Interviewer: The target is a nucleotidyltransferase domain-containing protein from Salinispora, with this sequence: MKLAPIRRCLQEHLGTAVSAAFVYGSVATGRDGPGSDLDCFVLTRWDLDRPQRRRAQAGFAALQRALGFTPDCDYPVELFSTHACRAILEGSALAAIIARASTCGIAPHTAQSDETEVLRSLLDQRLVVTHSSCLDQLTEQARALVRRTAHDPSALLRALGLDRAPQARI
The starting binder, a 64-residue minibinder, is: MVTREELRIVLRRLFYGASSDDFEDVLEEVMADFGVTPESRIDQDRALEIILEMRKRLKELKSQ

Modelled complex:
Amino acid sequence: MKLAPIRRCLQEHLGTAVSAAFVYGSVATGRDGPGSDLDCFVLTRWDLDRPQRRRAQAGFAALQRALGFTPDCDYPVELFSTHACRAILEGSALAAIIARASTCGIAPHTAQSDETEVLRSLLDQRLVVTHSSCLDQLTEQARALVRRTAHDPSALLRALGLDRAPQARI
Amino acid sequence: MVTREELRIVLRRLFYGASSDDFEDVLEEVMADFGVTPESRIDQDRALEIILEMRKRLKELKSQ
Repeated sequence: MKLAPIRRCLQEHLGTAVSAAFVYGSVATGRDGPGSDLDCFVLTRWDLDRPQRRRAQAGFAALQRALGFTPDCDYPVELFSTHACRAILEGSALAAIIARASTCGIAPHTAQSDETEVLRSLLDQRLVVTHSSCLDQLTEQARALVRRTAHDPSALLRALGLDRAPQARI
Repeated sequence: MVTREELRIVLRRLFYGASSDDFEDVLEEVMADFGVTPESRIDQDRALEIILEMRKRLKELKSQ
């Protein structure tokens, strides 16, 4: 896997906002095939505004096509700040707001979420493009979360605020 | 209290079915109308108001 084009894309579109970046998913494990996308995760130093997010998404879509991949039409690159990742892995404040929305009839709609994507990307086998100590800290936080919830798959979902309490049968 | 970015995560979770263009367009409009900046701290009541407005505007786009 050639990393230099990815580094150029990061510098061109995100510059000093980049704290860390890596490739994960099928490309990182050598399981990519025809029609695969290139799963890239970028950890940013701060919350990006819409013009920066839009520019980065367009840049990564073009990068993927240039490398022979098929980019996701919605979000070609995952962009999260260090703070956002920490908040996702801690879960509790986000869960409270989601619970409030649910009482007003706005329930989470999907089995997929940014929360599961962040956890998966931090725990997957990966090819690091740009390293930082923040990436190490978040990786260990994700690993610790999985270790302390390993006894019960539902405990992981609760810790991330993704729990829909299973219906008790007994 | 949550930040703008934390509220974005919640909104993504609640409105995951919207296209990226629709979600991002509506999000930008709603955040601007509510005066939400990167420095903002948003309590649960304010967050719920923003969520309800997001639902309203996203529903309006589907009906076009």
Every effect on binding discussed here is a prediction read from modelled structures, not a measurement. The first variant pairs E6A, on the binder's helix 1, with P38L, in a loop. Is it predicted to strengthen or weaken binding to the target?

Designer: Predicted to strengthen it. In the start, the binder's Glu6 hydrogen-bonds to the target's His83 and lies against His83, Ala87 and Leu94. Ala6 keeps only light contact with Ala84, Ala87 and Leu94. Pro38 has no steady contact, while Leu38 rests against the target's Asp47, Leu48 and Asp49. Nearby, the binder's Thr3 gains a hydrogen bond to Asp47, though Arg4 loses its salt bridge there. Leucine's larger greasy surface may help, but the pair can't be separated. Both swaps carry forward.

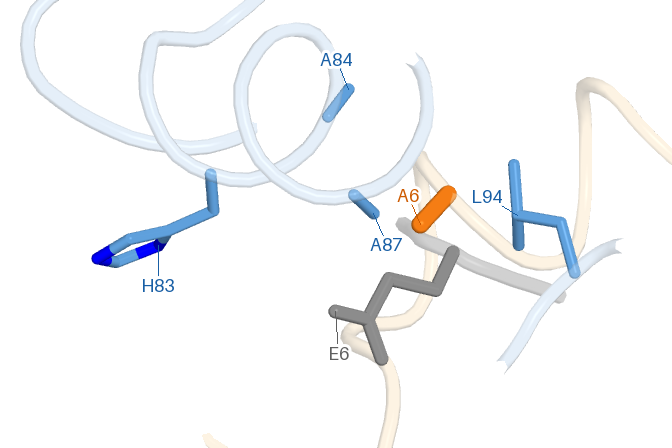
E6A, with the old side chain in gray, the new one in orange and the target's His83, Ala84, Ala87 and Leu94 in blue. The close-ups each come from a single predicted structure, whose polar contacts are dashed; the text counts only contacts that most of the models share.

Interviewer: Next is E28D alone, on helix 2. Would you class predicted binding as increased, decreased or unchanged?

Designer: Increased, by prediction. Glu28 lies against the target's Arg50 without a listed salt bridge; Asp28 forms one. The binder's Asp21 also pairs with Arg50, and Glu24 with Arg53, while Arg12 loses its salt bridge to Asp114. The likely reason is a better-placed negative charge beside a positive one. As the only swap, E28D gets the credit, and it joins the running best.

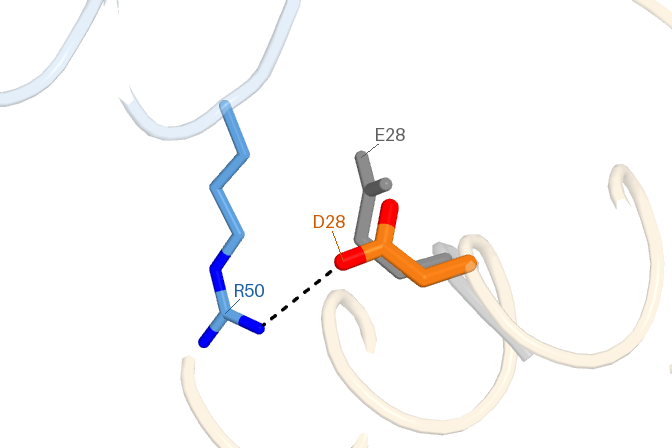
E28D beside the target's Arg50.

Interviewer: R8E, on helix 1, puts a negative charge near the target's Arg53. Is it deleterious to predicted binding?

Designer: Yes, strongly deleterious by prediction. Arg8 lies against Arg53 despite their matching charges, so a glutamate looks sensible on paper. Yet the model can't place Glu8 with confidence, and the contacts don't explain the size of the loss. The lesson is that a like-charge neighbor alone doesn't justify a charge reversal. Arg8 stays.

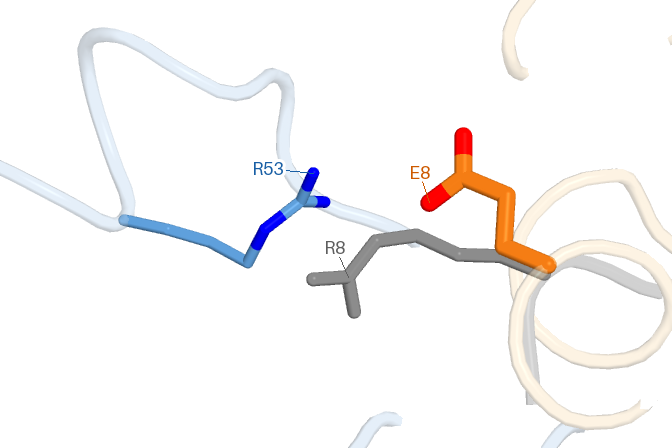
R8E near the target's Arg53.

Interviewer: Now D28H on helix 2 comes with L38F in the loop. Is this variant predicted to strengthen or weaken binding?

Designer: Predicted to weaken it, by a large margin. His28 still touches the target's Arg50 but loses Asp28's salt bridge. Phe38 keeps Asp47 but gives up Leu48 and Asp49, which Leu38 reaches. Losing the negative charge opposite Arg50 probably hurts, though the two swaps aren't tested apart. The running best is unchanged.

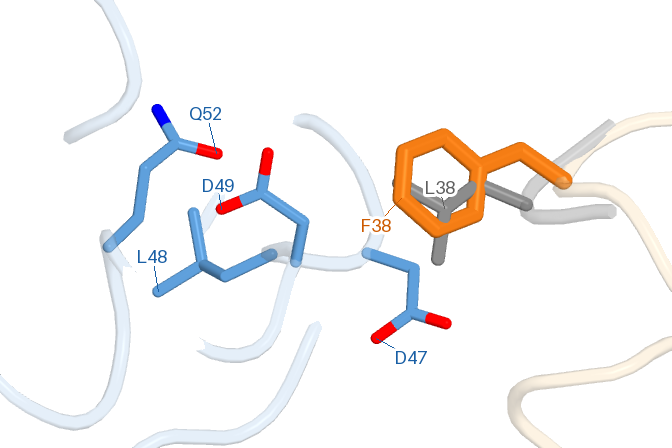
L38F near the target's Asp47, Leu48, Asp49 and Gln52.

Interviewer: S20K on helix 2 is paired with Q44E on helix 3. Increased, decreased or unchanged?

Designer: Increased, according to the prediction. Ser20 has no steady contact in the running best; Lys20 forms a salt bridge with the target's Asp74. Gln44 only grazes Ala96, Ile97 and Arg100, whereas Glu44 settles against Ala96 and Arg100 and forms a salt bridge with Arg100. Both swaps put a charge opposite its partner, a plausible reason for the gain, but their shares are unknown. Both are kept.

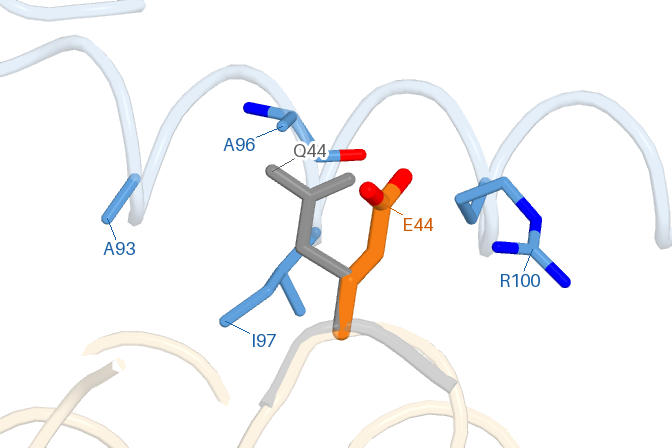
Q44E near the target's Ala93, Ala96, Ile97 and Arg100.

Interviewer: Helix 3 again: E44H with K62R. Is the pair deleterious to predicted binding?

Designer: Yes, deleterious by prediction, though not drastically. Glu44's salt bridge with the target's Arg100 disappears, and His44 lies against Ile97 instead. Position 62 has no steady target contact with either lysine or arginine. That points toward the lost charge pair at 44, without proving it. The running best keeps Glu44 and Lys62.

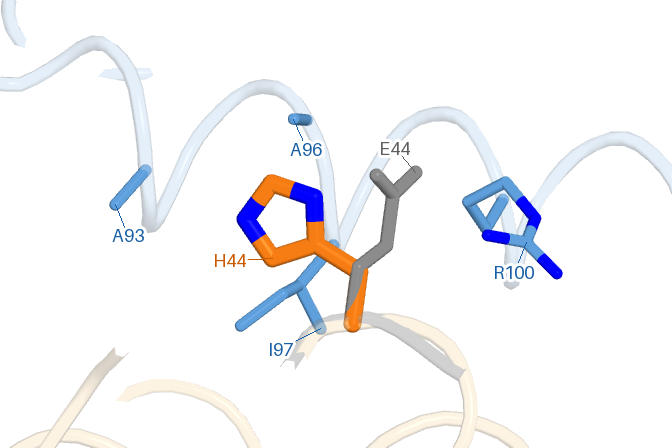
E44H near the target's Ala93, Ala96, Ile97 and Arg100.

Interviewer: Two loop positions change next, Y16H and R41N. Is binding predicted to strengthen or weaken?

Designer: Neither; predicted binding stays about the same. Tyr16 lies against the target's His109, and so does His16, another aromatic side chain. Arg41 only brushes His83, and Asn41 has no steady contact, so little is lost there. With no gain, neither swap is adopted.

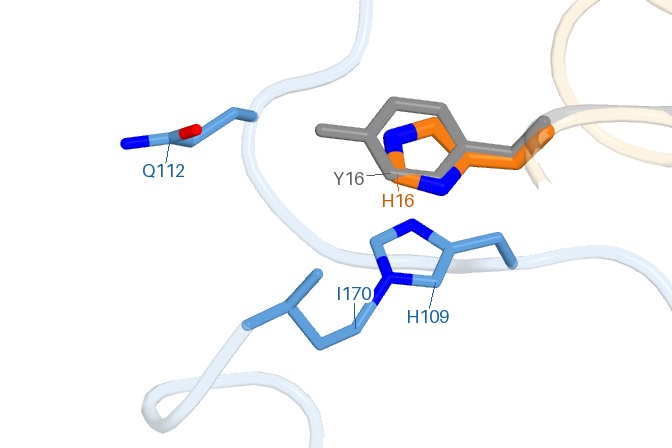
Y16H near the target's His109 and Gln112.

Interviewer: R13H on helix 1 and D25A on helix 2 come together. How does predicted binding change: increased, decreased or unchanged?

Designer: Decreased, and greatly, by prediction. Arg13's side chain forms a salt bridge with the target's Glu115 and hydrogen bonds to the backbone of His109 and Gly161. His13 keeps contact with Pro108 and Leu162 but none of those polar links. Asp25 has a salt bridge with Arg50 that Ala25 can't make. Losing charged partners at both sites fits the drop, but the split is unknown. Arg13 and Asp25 remain.

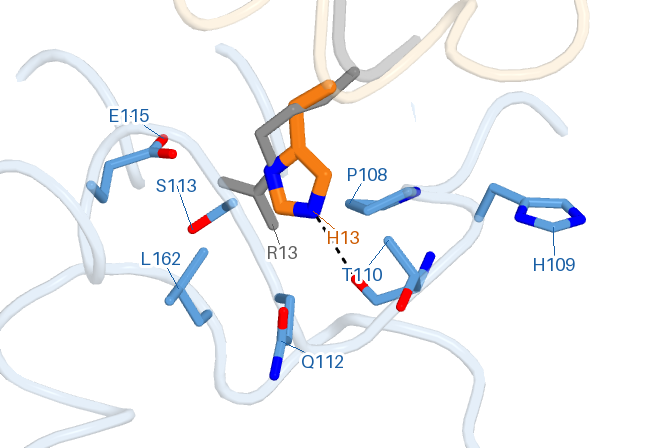
R13H near the target's Pro108, His109, Glu115 and Leu162.

Interviewer: E5I on helix 1 joins L48D on helix 3. Is that deleterious to predicted binding?

Designer: Yes, severely so in the prediction. Glu5 sits close to the target's Asp47, a like charge, yet its side chain hydrogen-bonds to the backbone of Ser81 and it touches Phe80 and Ala84. Leu48 lies against Arg100. Neither replacement is placed confidently, so new contacts can't explain the result. Isoleucine can't make Glu5's side-chain hydrogen bond, which may contribute. Neither swap is kept.

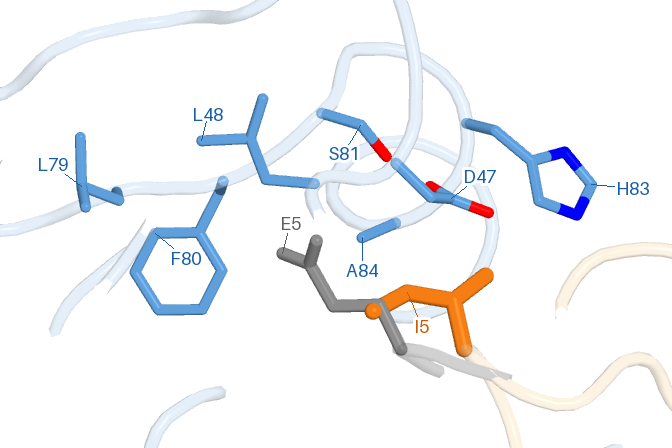
E5I near the target's Asp47, Phe80, Ser81 and Ala84.

Interviewer: R4N and A6W both fall on helix 1. Predicted to strengthen or weaken binding?

Designer: Predicted to weaken it, by a wide margin. Trp6 gains contact with the target's Ala87, Ala93, Leu94 and Ile97, far more than Ala6 has. But Asn4 has no steady contact where Arg4's backbone hydrogen-bonds to Asp47, and Thr3 and Glu5 lose their hydrogen bonds to Asp47 too. Tryptophan's bulk may disturb this end of the helix, though R4N could also be responsible. The running best stands.

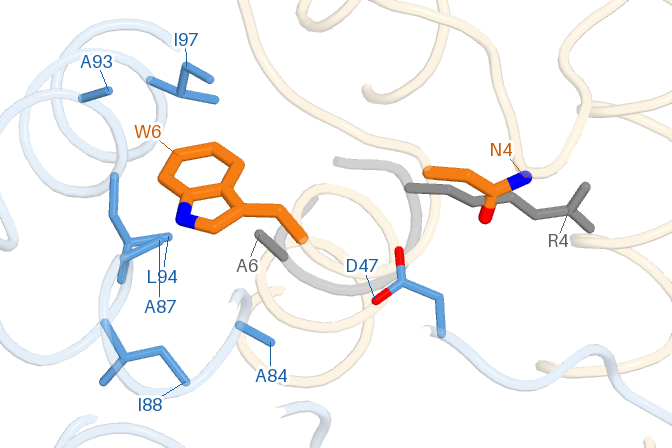
A6W and R4N near the target's Asp47, Ala87, Leu94 and Ile97.

Interviewer: A6E restores the starting residue on helix 1, alongside E44K on helix 3. Increased, decreased or unchanged?

Designer: Decreased, with a large predicted loss. Glu6 recovers its hydrogen bond to the target's His83, but the backbone hydrogen bonds from Arg4 and Glu5 to Asp47 vanish. Lys44 swaps a salt bridge with Arg100 for light contact. Placing positive beside positive is a reasonable suspect, but A6E may share the blame. Ala6 and Glu44 stay.

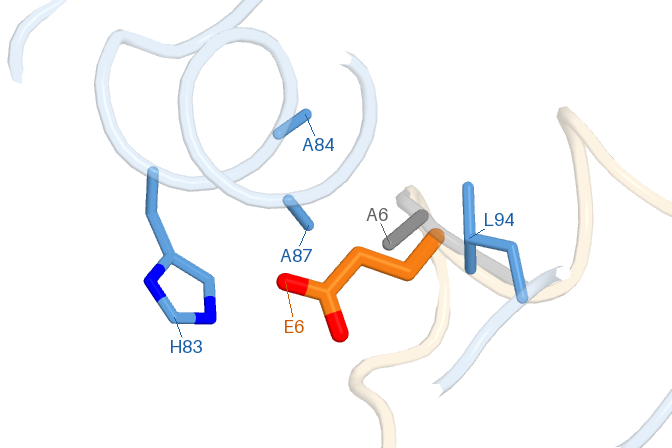
A6E near the target's His83, Ala84, Ala87 and Leu94.

Interviewer: R8D on helix 1 is combined with D45S on helix 3. Is it deleterious to predicted binding?

Designer: Yes, heavily deleterious by prediction. Arg8 lies against the target's Arg53, and Asp45 forms a salt bridge with Arg100. Neither new side chain has a confident position. Serine has no charge to offer Arg100, which may matter, but the contacts can't apportion the loss. Arg8 and Asp45 are retained.

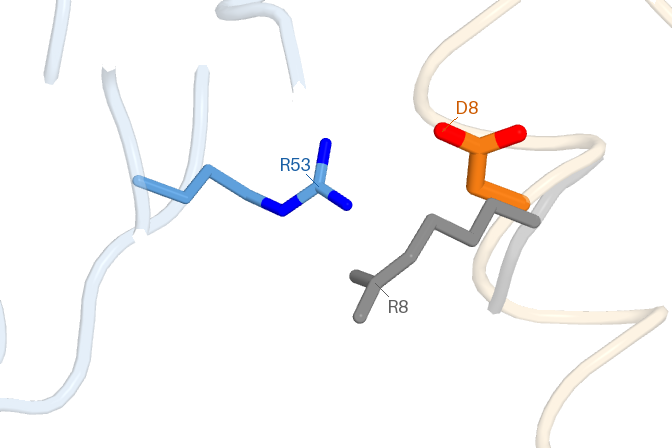
R8D near the target's Arg53, laid onto the earlier design's pose.

Interviewer: L38K in the loop goes with I51L on helix 3. Is the variant predicted to strengthen or weaken binding?

Designer: Predicted to weaken it, substantially. Leu38 rests against the target's Asp47, Leu48 and Asp49; Lys38 only skims Asp47, with no salt bridge recorded. Leu51 touches Ala101 just as Ile51 does. Lost greasy contact at 38 is the more visible change, but the swaps aren't separated. The running best is untouched.

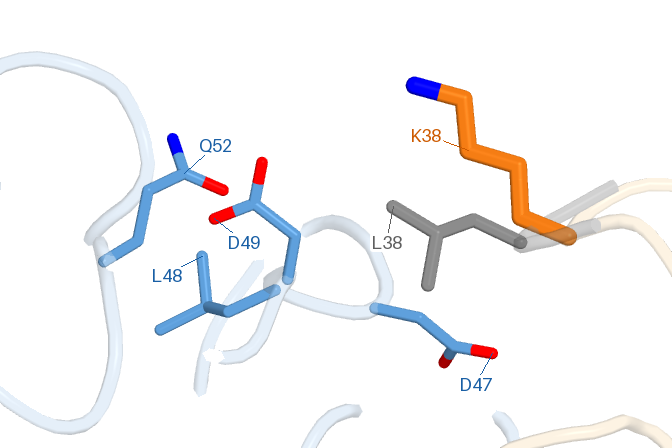
L38K near the target's Asp47, Leu48, Asp49 and Gln52.

Interviewer: E5K on helix 1 is paired with I51W on helix 3. Increased, decreased or unchanged?

Designer: Decreased, again by a large predicted margin. Lysine would seem to suit the nearby Asp47 of the target, but neither Lys5 nor Trp51 is confidently placed. The running best has Glu5 bonded to the backbone of Ser81 and Ile51 against Ala101. The contacts don't reveal which swap costs more, so both originals stay.

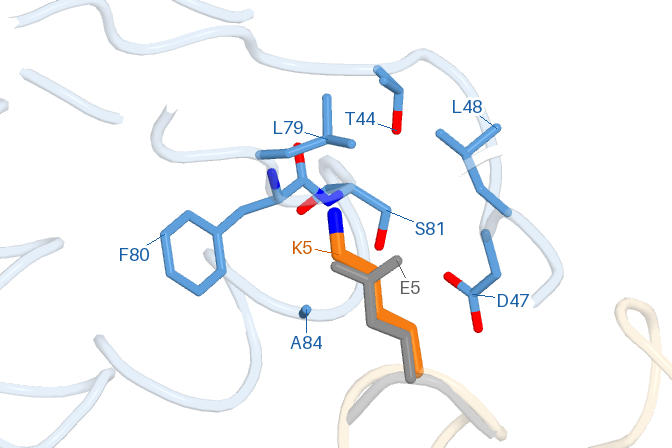
E5K near the target's Asp47, Phe80, Ser81 and Ala84, laid onto the earlier design's pose.

Interviewer: E44D and A47I are both on helix 3. Is the pair deleterious to predicted binding?

Designer: Yes, strongly deleterious in the prediction. Asp44 still touches the target's Arg100 but loses Glu44's salt bridge and its contact with Ala96. Ile47 meets Ile97, as Ala47 does. Aspartate's shorter side chain may fall short here, though added bulk at 47 could also contribute. Glu44 and Ala47 remain.

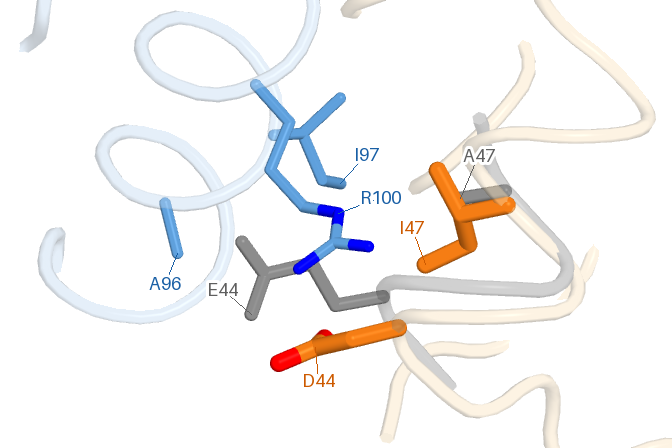
E44D and A47I near the target's Ala96, Ile97 and Arg100.

Interviewer: A6E returns, this time with K62E on helix 3. Predicted to strengthen or weaken binding?

Designer: Predicted to weaken it, a plain loss rather than a large one. Glu6 regains its hydrogen bond to the target's His83, while Thr3 leaves His83 and the backbone bonds from Arg4 and Glu5 to Asp47 go. Position 62 has no steady contact before or after. That makes A6E the likelier cause, not a proven one. Neither swap is kept.

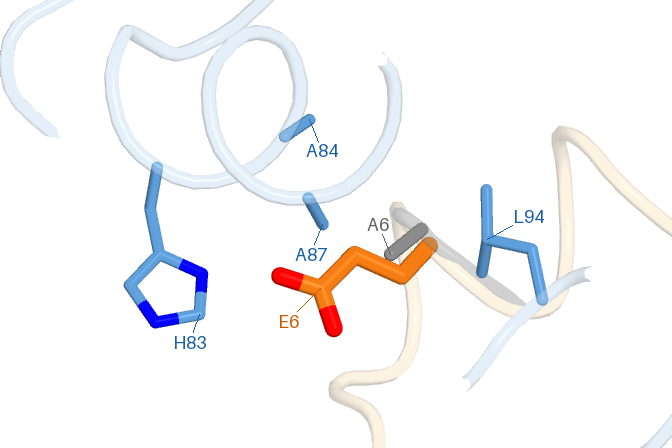
A6E near the target's His83, Ala84, Ala87 and Leu94.

Interviewer: Which design finishes as the overall best?

Designer: The one carrying E6A, P38L, E28D, S20K and Q44E, predicted to bind far better than the start: MVTREALRIVLRRLFYGASKDDFEDVLDEVMADFGVTLESRIDEDRALEIILEMRKRLKELKSQ

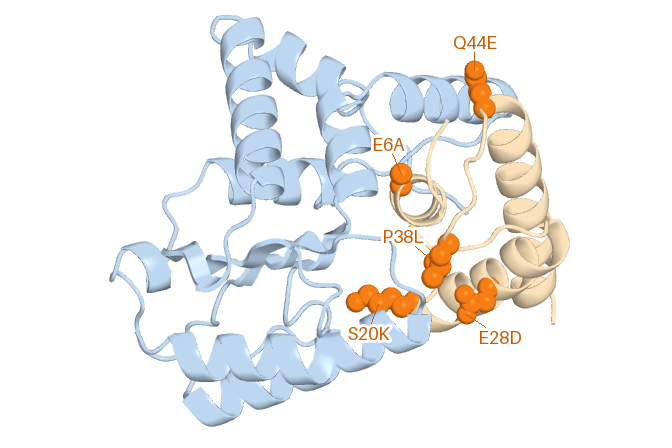
The whole complex, with the target in pale blue, the binder in pale orange and the side chains that differ from the start as orange spheres.

Interviewer: So what does this target want from a binder?

Designer: The predictions favor matching its charged patches. On helix 2, acids suit the target's Arg50 and Arg53: Asp28 is the clearest case, having been tested alone, and Asp21, Glu24 and Asp25 form salt bridges there too. Lys20 suits Asp74. On helix 3, Glu44 and Asp45 face Arg100; histidine, lysine and aspartate at 44 all appear in weaker variants, though always with a second swap.

On helix 1, keep Arg13 for Glu115 and the nearby backbone, and keep Glu5 and Arg8 even though each sits near a like charge. Reversing Arg8 alone is predicted to be very costly; the evidence at 5 comes only from pairs. A small Ala6 is favored over glutamate or tryptophan, again from pairs, so an extra hydrogen bond or more contact there is no guarantee of a gain.

In the loops, Leu38 looks better than proline, phenylalanine or lysine, with the same caveat, while position 16 seems to accept either tyrosine or histidine. Avoid removing salt bridges, and avoid judging a swap by nearby charge or contact area alone. Positions 4, 47, 48 and 51 remain unresolved, since each changes only alongside another swap.